Biochemist: The target is a bacterial integron cassette protein, or possibly one domain of it.

Its sequence is: MKSEQLGKDTSVRVLGVNPLGLWLLADNEEHFLSFEEFPWFQSAPVKAVFNVEKQGRSGFCWPDLDVDLTLDGIKNPDKYPLKAKH

The starting design is a 70-residue minibinder: SEVEEAMRLASNFIANPDAPPADGRRALTQLRSHIAQLRRGGYVPTDPAVSALYYDLRSLEIQVERKLRQ

Predicted structure:
Amino acid sequence: MKSEQLGKDTSVRVLGVNPLGLWLLADNEEHFLSFEEFPWFQSAPVKAVFNVEKQGRSGFCWPDLDVDLTLDGIKNPDKYPLKAKH
Amino acid sequence: SEVEEAMRLASNFIANPDAPPADGRRALTQLRSHIAQLRRGGYVPTDPAVSALYYDLRSLEIQVERKLRQ
Repeated sequence: MKSEQLGKDTSVRVLGVNPLGLWLLADNEEHFLSFEEFPWFQSAPVKAVFNVEKQGRSGFCWPDLDVDLTLDGIKNPDKYPLKAKH
Repeated sequence: SEVEEAMRLASNFIANPDAPPADGRRALTQLRSHIAQLRRGGYVPTDPAVSALYYDLRSLEIQVERKLRQ
């Protein structure tokens, strides 16, 4: 019997970090989050960057960084310019 | 060697706002060749060093492509 954990999302993890950004695996798709487009991660502790949780159907939370992103925001950063304007 | 040169060419293109687009296209050709070679080797999912190199190369490819579209 599958546990409640699967419904709370075991399908997201950070694959790695390099000087340009991080790789996120979500729902069997790989996404690159550049530090240029997602600057909150650039100065973050590595442990905090790797601590990601799925939040709802298409959201992601890094609780140690207070960062919340949506899958659409990750794929289309220009569509959600609030991240670029603050 | 050839992989390091590809990465250096891509990094230099990304970092230099005045770099000509031809440098970016040359970097893409070299990056894509190495990415394909790593995929054909079959160790990307199982060897941590191969996996790390593969994702480093893909990161550079994406950033070169992004800059070329600007």

What is the site like?

Structural biologist: The target's strands contribute Leu15, Asn18, Trp23, Glu30, Phe32 and Ser34, its loops Pro19, Leu20, Glu36 and Glu37, and a helix Pro77. The binder meets them with its third helix. All structures and binding changes here are computed predictions, not measurements.

Biochemist: Each mutant is compared with the parent sequence, the best design so far. What does p.Leu60Ala do in the binder?

Structural biologist: The predicted effect is strongly negative. Binder Leu60 rests against target Leu20, and with alanine the binder cannot be placed reliably. A methyl group may be too short to cover that loop.

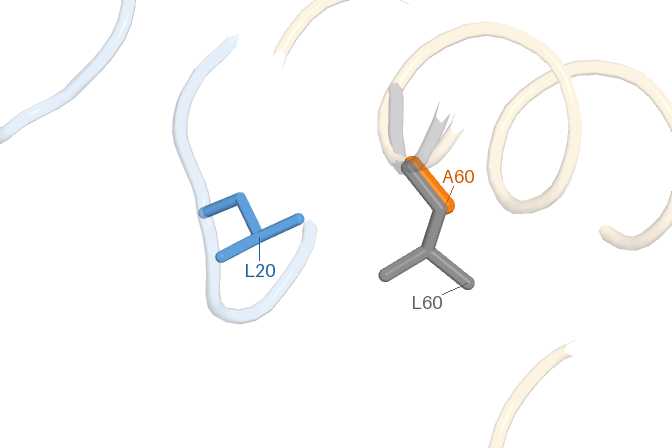
The p.Leu60Ala mutant is overlaid on the parent pose, with the old side chain gray, the new one orange and target Leu20 blue. These views use one predicted model apiece and draw its polar contacts as dashes; the text goes by what most predictions agree on, which may be fewer bonds.

Biochemist: What about p.Tyr55Arg?

Structural biologist: It has a large negative predicted effect. Binder Tyr55 lies against target Leu15, Trp23 and Glu30, with a backbone hydrogen bond to Trp23 and a hydrogen bond to Glu30. The mutant has no dependable pose. Arginine could in principle pair with the glutamate, but probably cannot replace the flat ring.

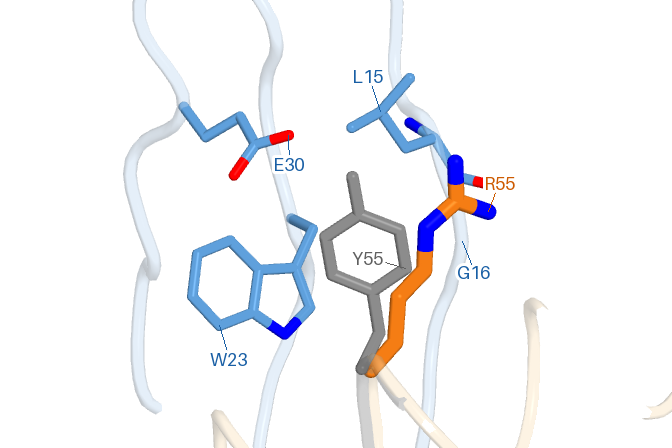
The p.Tyr55Arg mutant is overlaid on the parent pose near target Leu15, Trp23 and Glu30.

Biochemist: And p.Tyr55His?

Structural biologist: Again the prediction is strongly negative, and the placement is uncertain. Histidine is aromatic but smaller and more polar, so it may fail to span the target surface from Leu15 to Glu30.

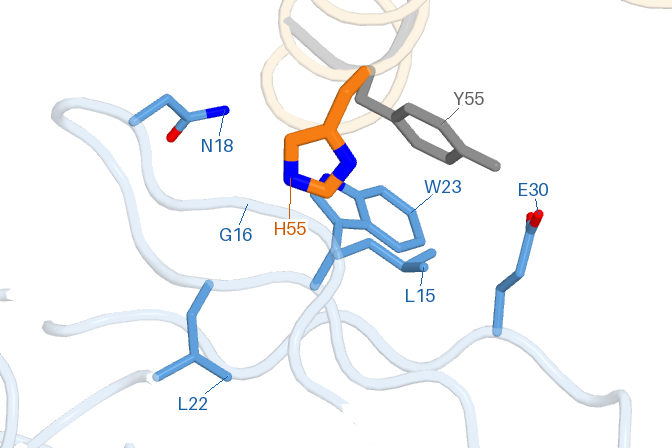
The p.Tyr55His mutant is overlaid on the parent pose near target Leu15, Asn18, Trp23 and Glu30.

Biochemist: How does p.Ile62Thr fare?

Structural biologist: The predicted effect is about neutral, so the parent sequence stays. Binder Ile62 touches target Trp23 and Phe32, whereas threonine keeps only Phe32. Binder Asp56 also loses its hydrogen bond to target Asn18. Neither lost contact seems to matter much.

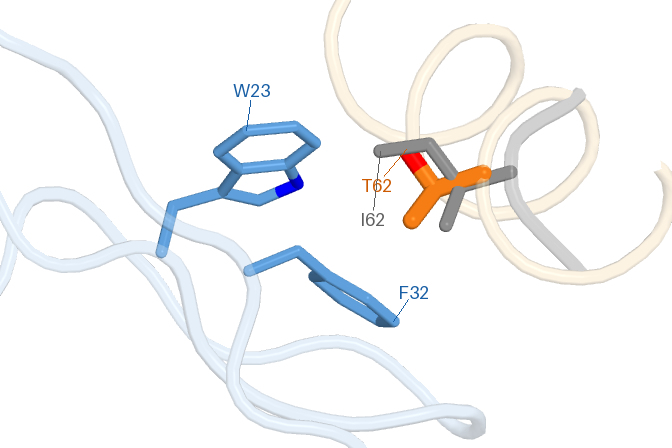
The p.Ile62Thr edit is shown with target Trp23 and Phe32.

Biochemist: And p.Ile62Tyr?

Structural biologist: The predicted effect is positive, and Tyr62 joins the parent sequence. It gives up target Trp23 but keeps Phe32 and reaches Glu37, touching it and forming a hydrogen bond. Binder Gln63 meanwhile loses its packing against target Phe32. The long ring and its hydroxyl plausibly suit a spot where an aromatic surface borders an acid.

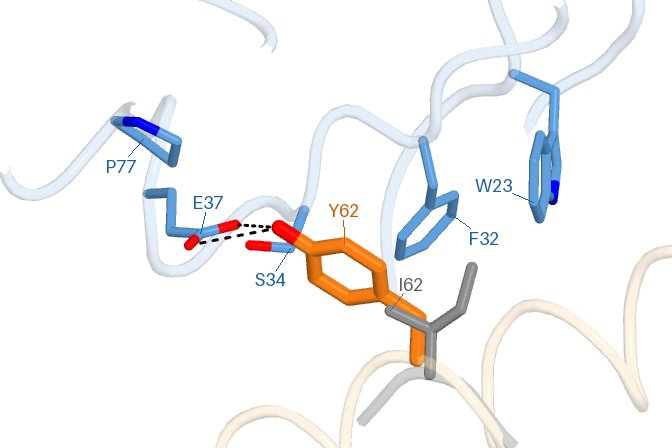
The p.Ile62Tyr edit is shown with target Trp23, Phe32, Ser34, Glu37 and Pro77.

Biochemist: What happens with p.Tyr55Gln?

Structural biologist: A large negative effect is predicted, and no trustworthy pose emerges. Glutamine can form hydrogen bonds, but it lacks the broad face that tyrosine presents to target Leu15 and Trp23, which may be the problem.

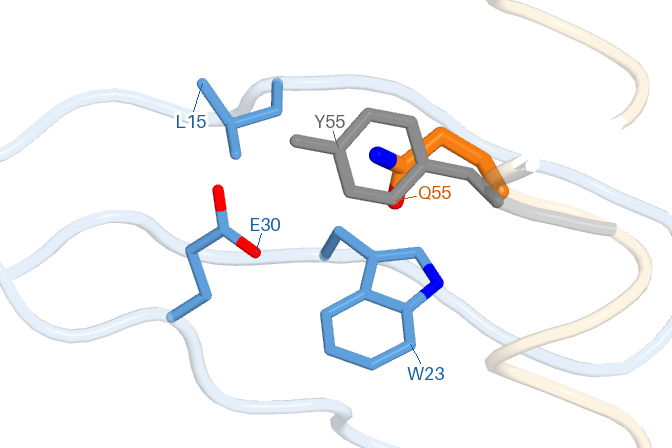
The p.Tyr55Gln mutant is overlaid on the parent pose near target Leu15, Trp23 and Glu30.

Biochemist: What about p.Tyr55His, now that the binder carries Tyr62?

Structural biologist: Its predicted effect is still strongly negative, though this time there is a pose to inspect. Histidine retains the packing and hydrogen bonds with target Trp23 and Glu30 but loses Leu15, and binder Ser59 loses contact with target Leu20. That suggests the hydrogen bonds are insufficient without tyrosine's fuller hydrophobic coverage.

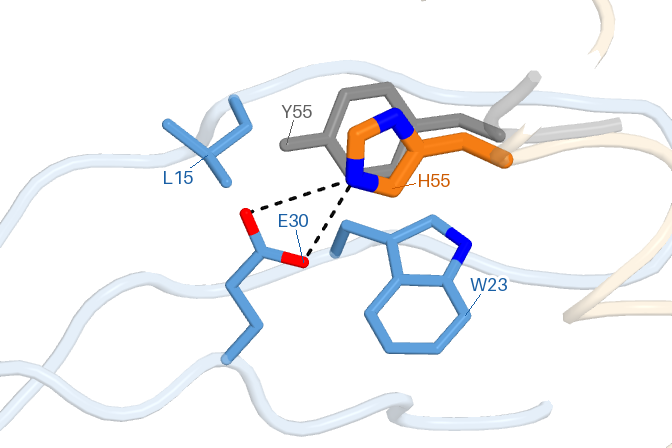
The p.Tyr55His edit is shown with target Leu15, Trp23 and Glu30.

Biochemist: And p.Tyr55Ile?

Structural biologist: That too is strongly negative in the prediction, with no reliable placement. Isoleucine is hydrophobic, but it is short and branched and has no hydroxyl for target Glu30. The position seems to need tyrosine's shape and polar tip together.

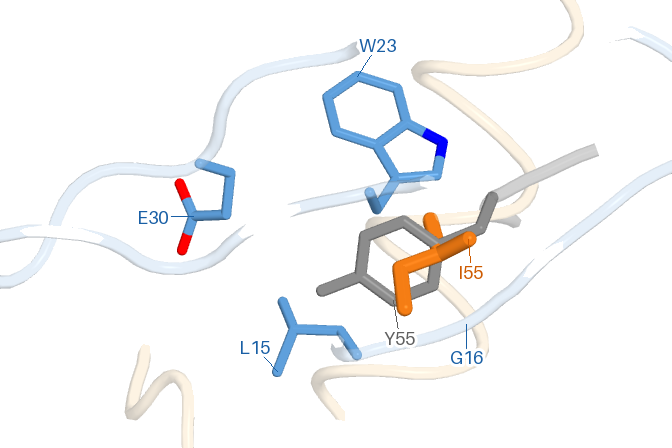
The p.Tyr55Ile edit is shown with target Leu15, Gly16, Trp23 and Glu30.

Biochemist: What does p.Leu60Gln do?

Structural biologist: It has a positive predicted effect and is carried forward. Where leucine sat against target Leu20, glutamine only grazes it, so the contacts do not explain the gain. Given the alanine result, side-chain length may matter more here than hydrophobicity.

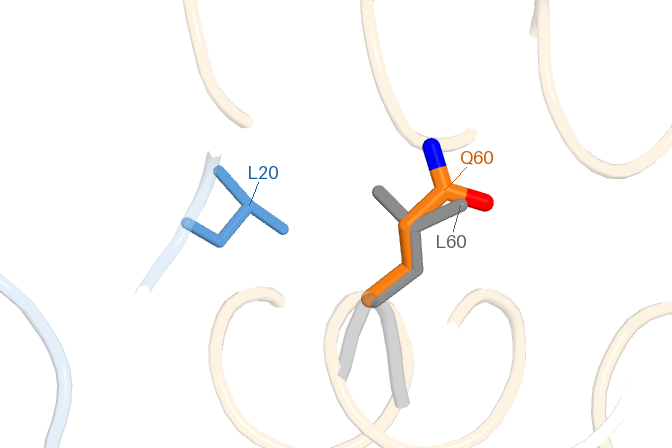
The p.Leu60Gln edit is shown with target Leu20.

Biochemist: How about p.Asp56Tyr?

Structural biologist: The prediction is positive, so the parent sequence takes Tyr56. Aspartate's hydrogen bond to target Asn18 gives way to a ring lying across Asn18, Pro19 and Leu20. Binder Gln60 now settles against target Leu20, while binder Gln63 eases away from it. Covering this largely nonpolar loop appears to be worth more than the hydrogen bond.

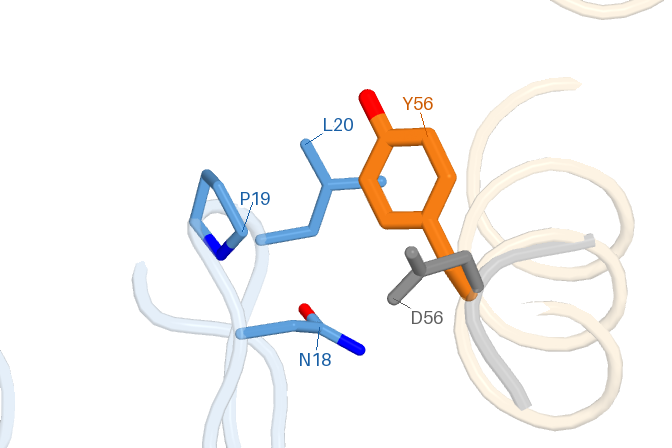
The p.Asp56Tyr edit is shown with target Asn18, Pro19 and Leu20.

Biochemist: And p.Tyr56Ser?

Structural biologist: Here the predicted effect is large and negative. Serine only brushes target Asn18 and reaches neither Pro19 nor Leu20. Binder Gln63 regains its packing against target Leu20, apparently without compensating. This supports the idea that the ring's coverage of the loop matters.

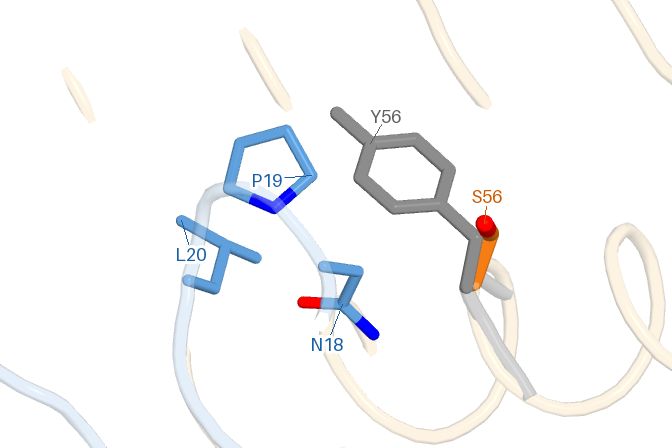
The p.Tyr56Ser edit is shown with target Asn18, Pro19 and Leu20.

Biochemist: What comes of p.Ser59Val?

Structural biologist: A strongly negative predicted effect. Binder Ser59 hydrogen-bonds to target Asn18 and Trp23 while nestling against Leu20 and Phe32, and the mutant finds no convincing pose. Valine's side chain cannot make those bonds, and its branch may crowd the space.

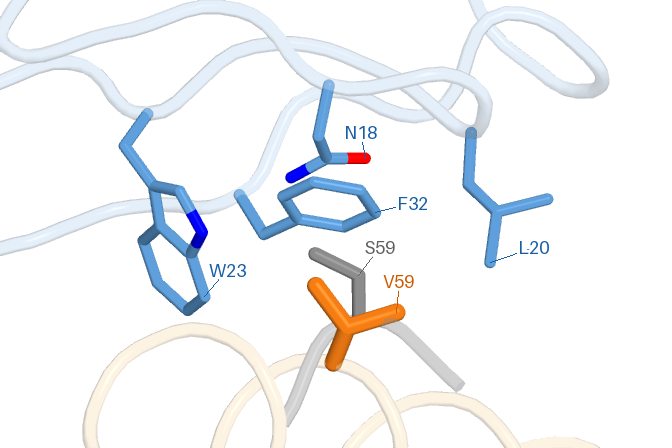
The p.Ser59Val edit is shown with target Asn18, Leu20, Trp23 and Phe32.

Biochemist: And p.Gln63Tyr?

Structural biologist: The prediction is essentially unchanged, and the edit is not kept. Binder Gln63 just skims target Leu20, Ser34 and Glu36. Tyrosine presses against these and Phe32, and hydrogen-bonds to the backbone of Leu20, while binder Tyr62 gains contact with target Ser34. Why the richer contacts bring no gain is unclear.

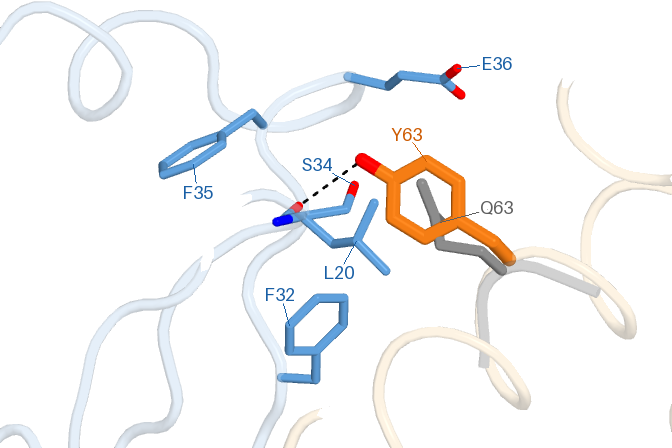
The p.Gln63Tyr edit is shown with target Leu20, Phe32, Ser34 and Glu36.

Biochemist: What about p.Arg58Asn?

Structural biologist: The predicted effect is strongly negative. Binder Arg58 lies along target Trp23 and forms a salt bridge with Glu30. With asparagine the placement is uncertain, perhaps because a short, neutral side chain fills neither role.

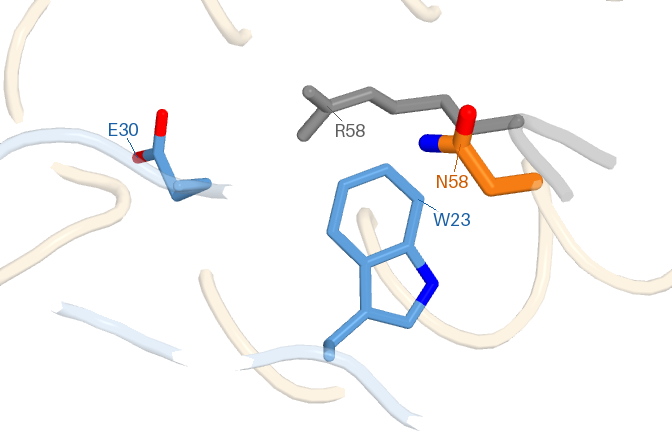
The p.Arg58Asn edit is shown with target Trp23 and Glu30.

Biochemist: How does p.Ser59Asn fare?

Structural biologist: It brings a large negative predicted effect, without a reliable pose. Asparagine is polar, yet it does not substitute for serine between target Asn18 and Trp23. Like valine it is bigger than serine, so limited room could explain both results.

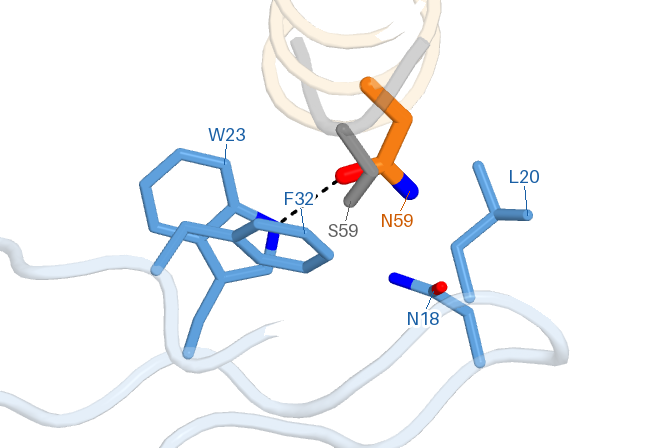
The p.Ser59Asn edit is shown with target Asn18, Leu20, Trp23 and Phe32.

Biochemist: And p.Arg58Met?

Structural biologist: The prediction is strongly negative. Methionine keeps the contact with target Trp23 but loses the salt bridge to Glu30. Together with the asparagine mutant, this points to arginine's charge as an important contribution.

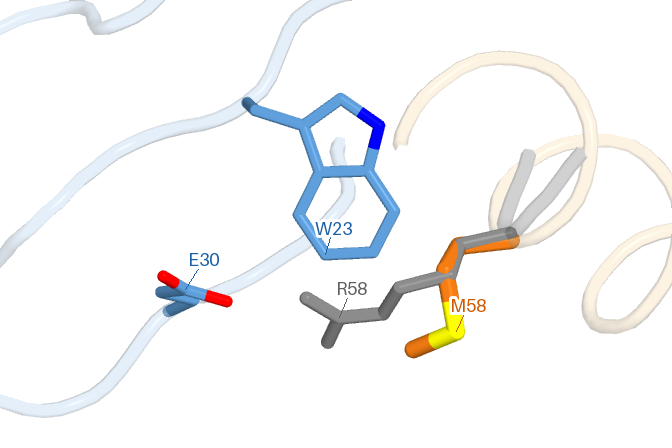
The p.Arg58Met edit is shown with target Trp23 and Glu30.

Biochemist: What does p.Arg66Lys do?

Structural biologist: Its predicted effect is roughly neutral, and arginine stays. Binder Arg66 forms salt bridges with target Glu36 and Glu37. Lysine loses the bridge to Glu36 but still touches and pairs with Glu37, so a positive charge near this acidic loop may suffice.

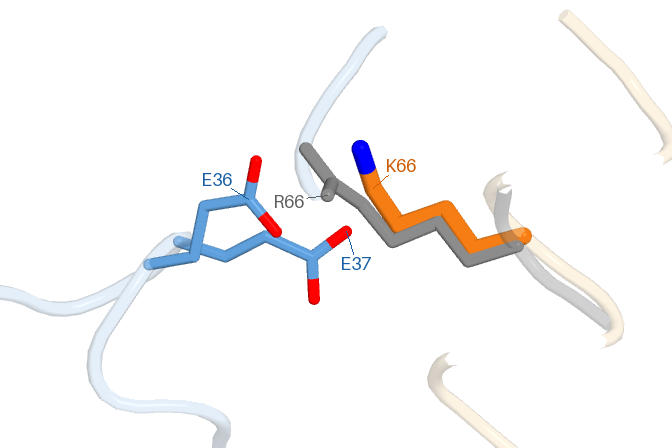
The p.Arg66Lys edit is shown with target Glu36 and Glu37.

Biochemist: Which design is best overall?

Structural biologist: The one carrying p.Asp56Tyr/p.Leu60Gln/p.Ile62Tyr. Relative to the start, the predicted effect is strongly positive, and the interface is modelled with confidence.

Its sequence is: SEVEEAMRLASNFIANPDAPPADGRRALTQLRSHIAQLRRGGYVPTDPAVSALYYYLRSQEYQVERKLRQ

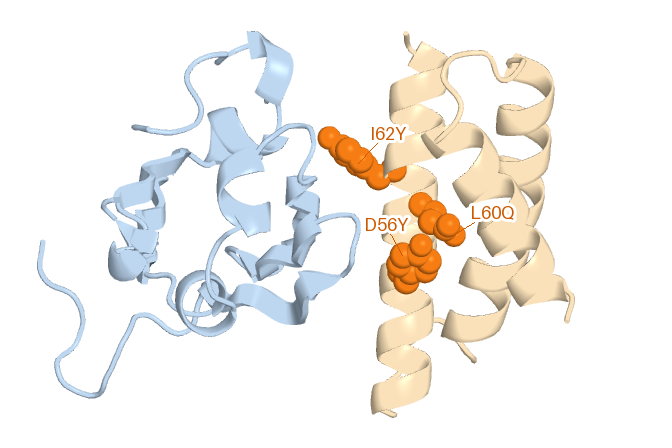
The final complex shows the target in pale blue and the binder in pale orange, with side chains that differ from the start as orange spheres.

Biochemist: So what does this target want from a binder?

Structural biologist: The predictions favor a helix anchored around target Trp23 by binder Tyr55, Arg58 and Ser59. These supply, in turn, a hydroxyl-bearing ring spanning target Leu15 and Glu30, a long positive side chain for target Glu30, and a small hydrogen-bonding partner for target Asn18 and Trp23.

Around that core, they favor binder Tyr56 over the target's Asn18 to Leu20 loop, and binder Tyr62 between target Phe32 and Glu37. Glutamine is preferred at binder position 60, for unclear reasons. Position 63 accepts glutamine or tyrosine, and position 66 arginine or lysine.

In the binder, the predictions argue against replacing Tyr55, removing the charge at 58, enlarging Ser59, or shrinking 56 to serine or 60 to alanine.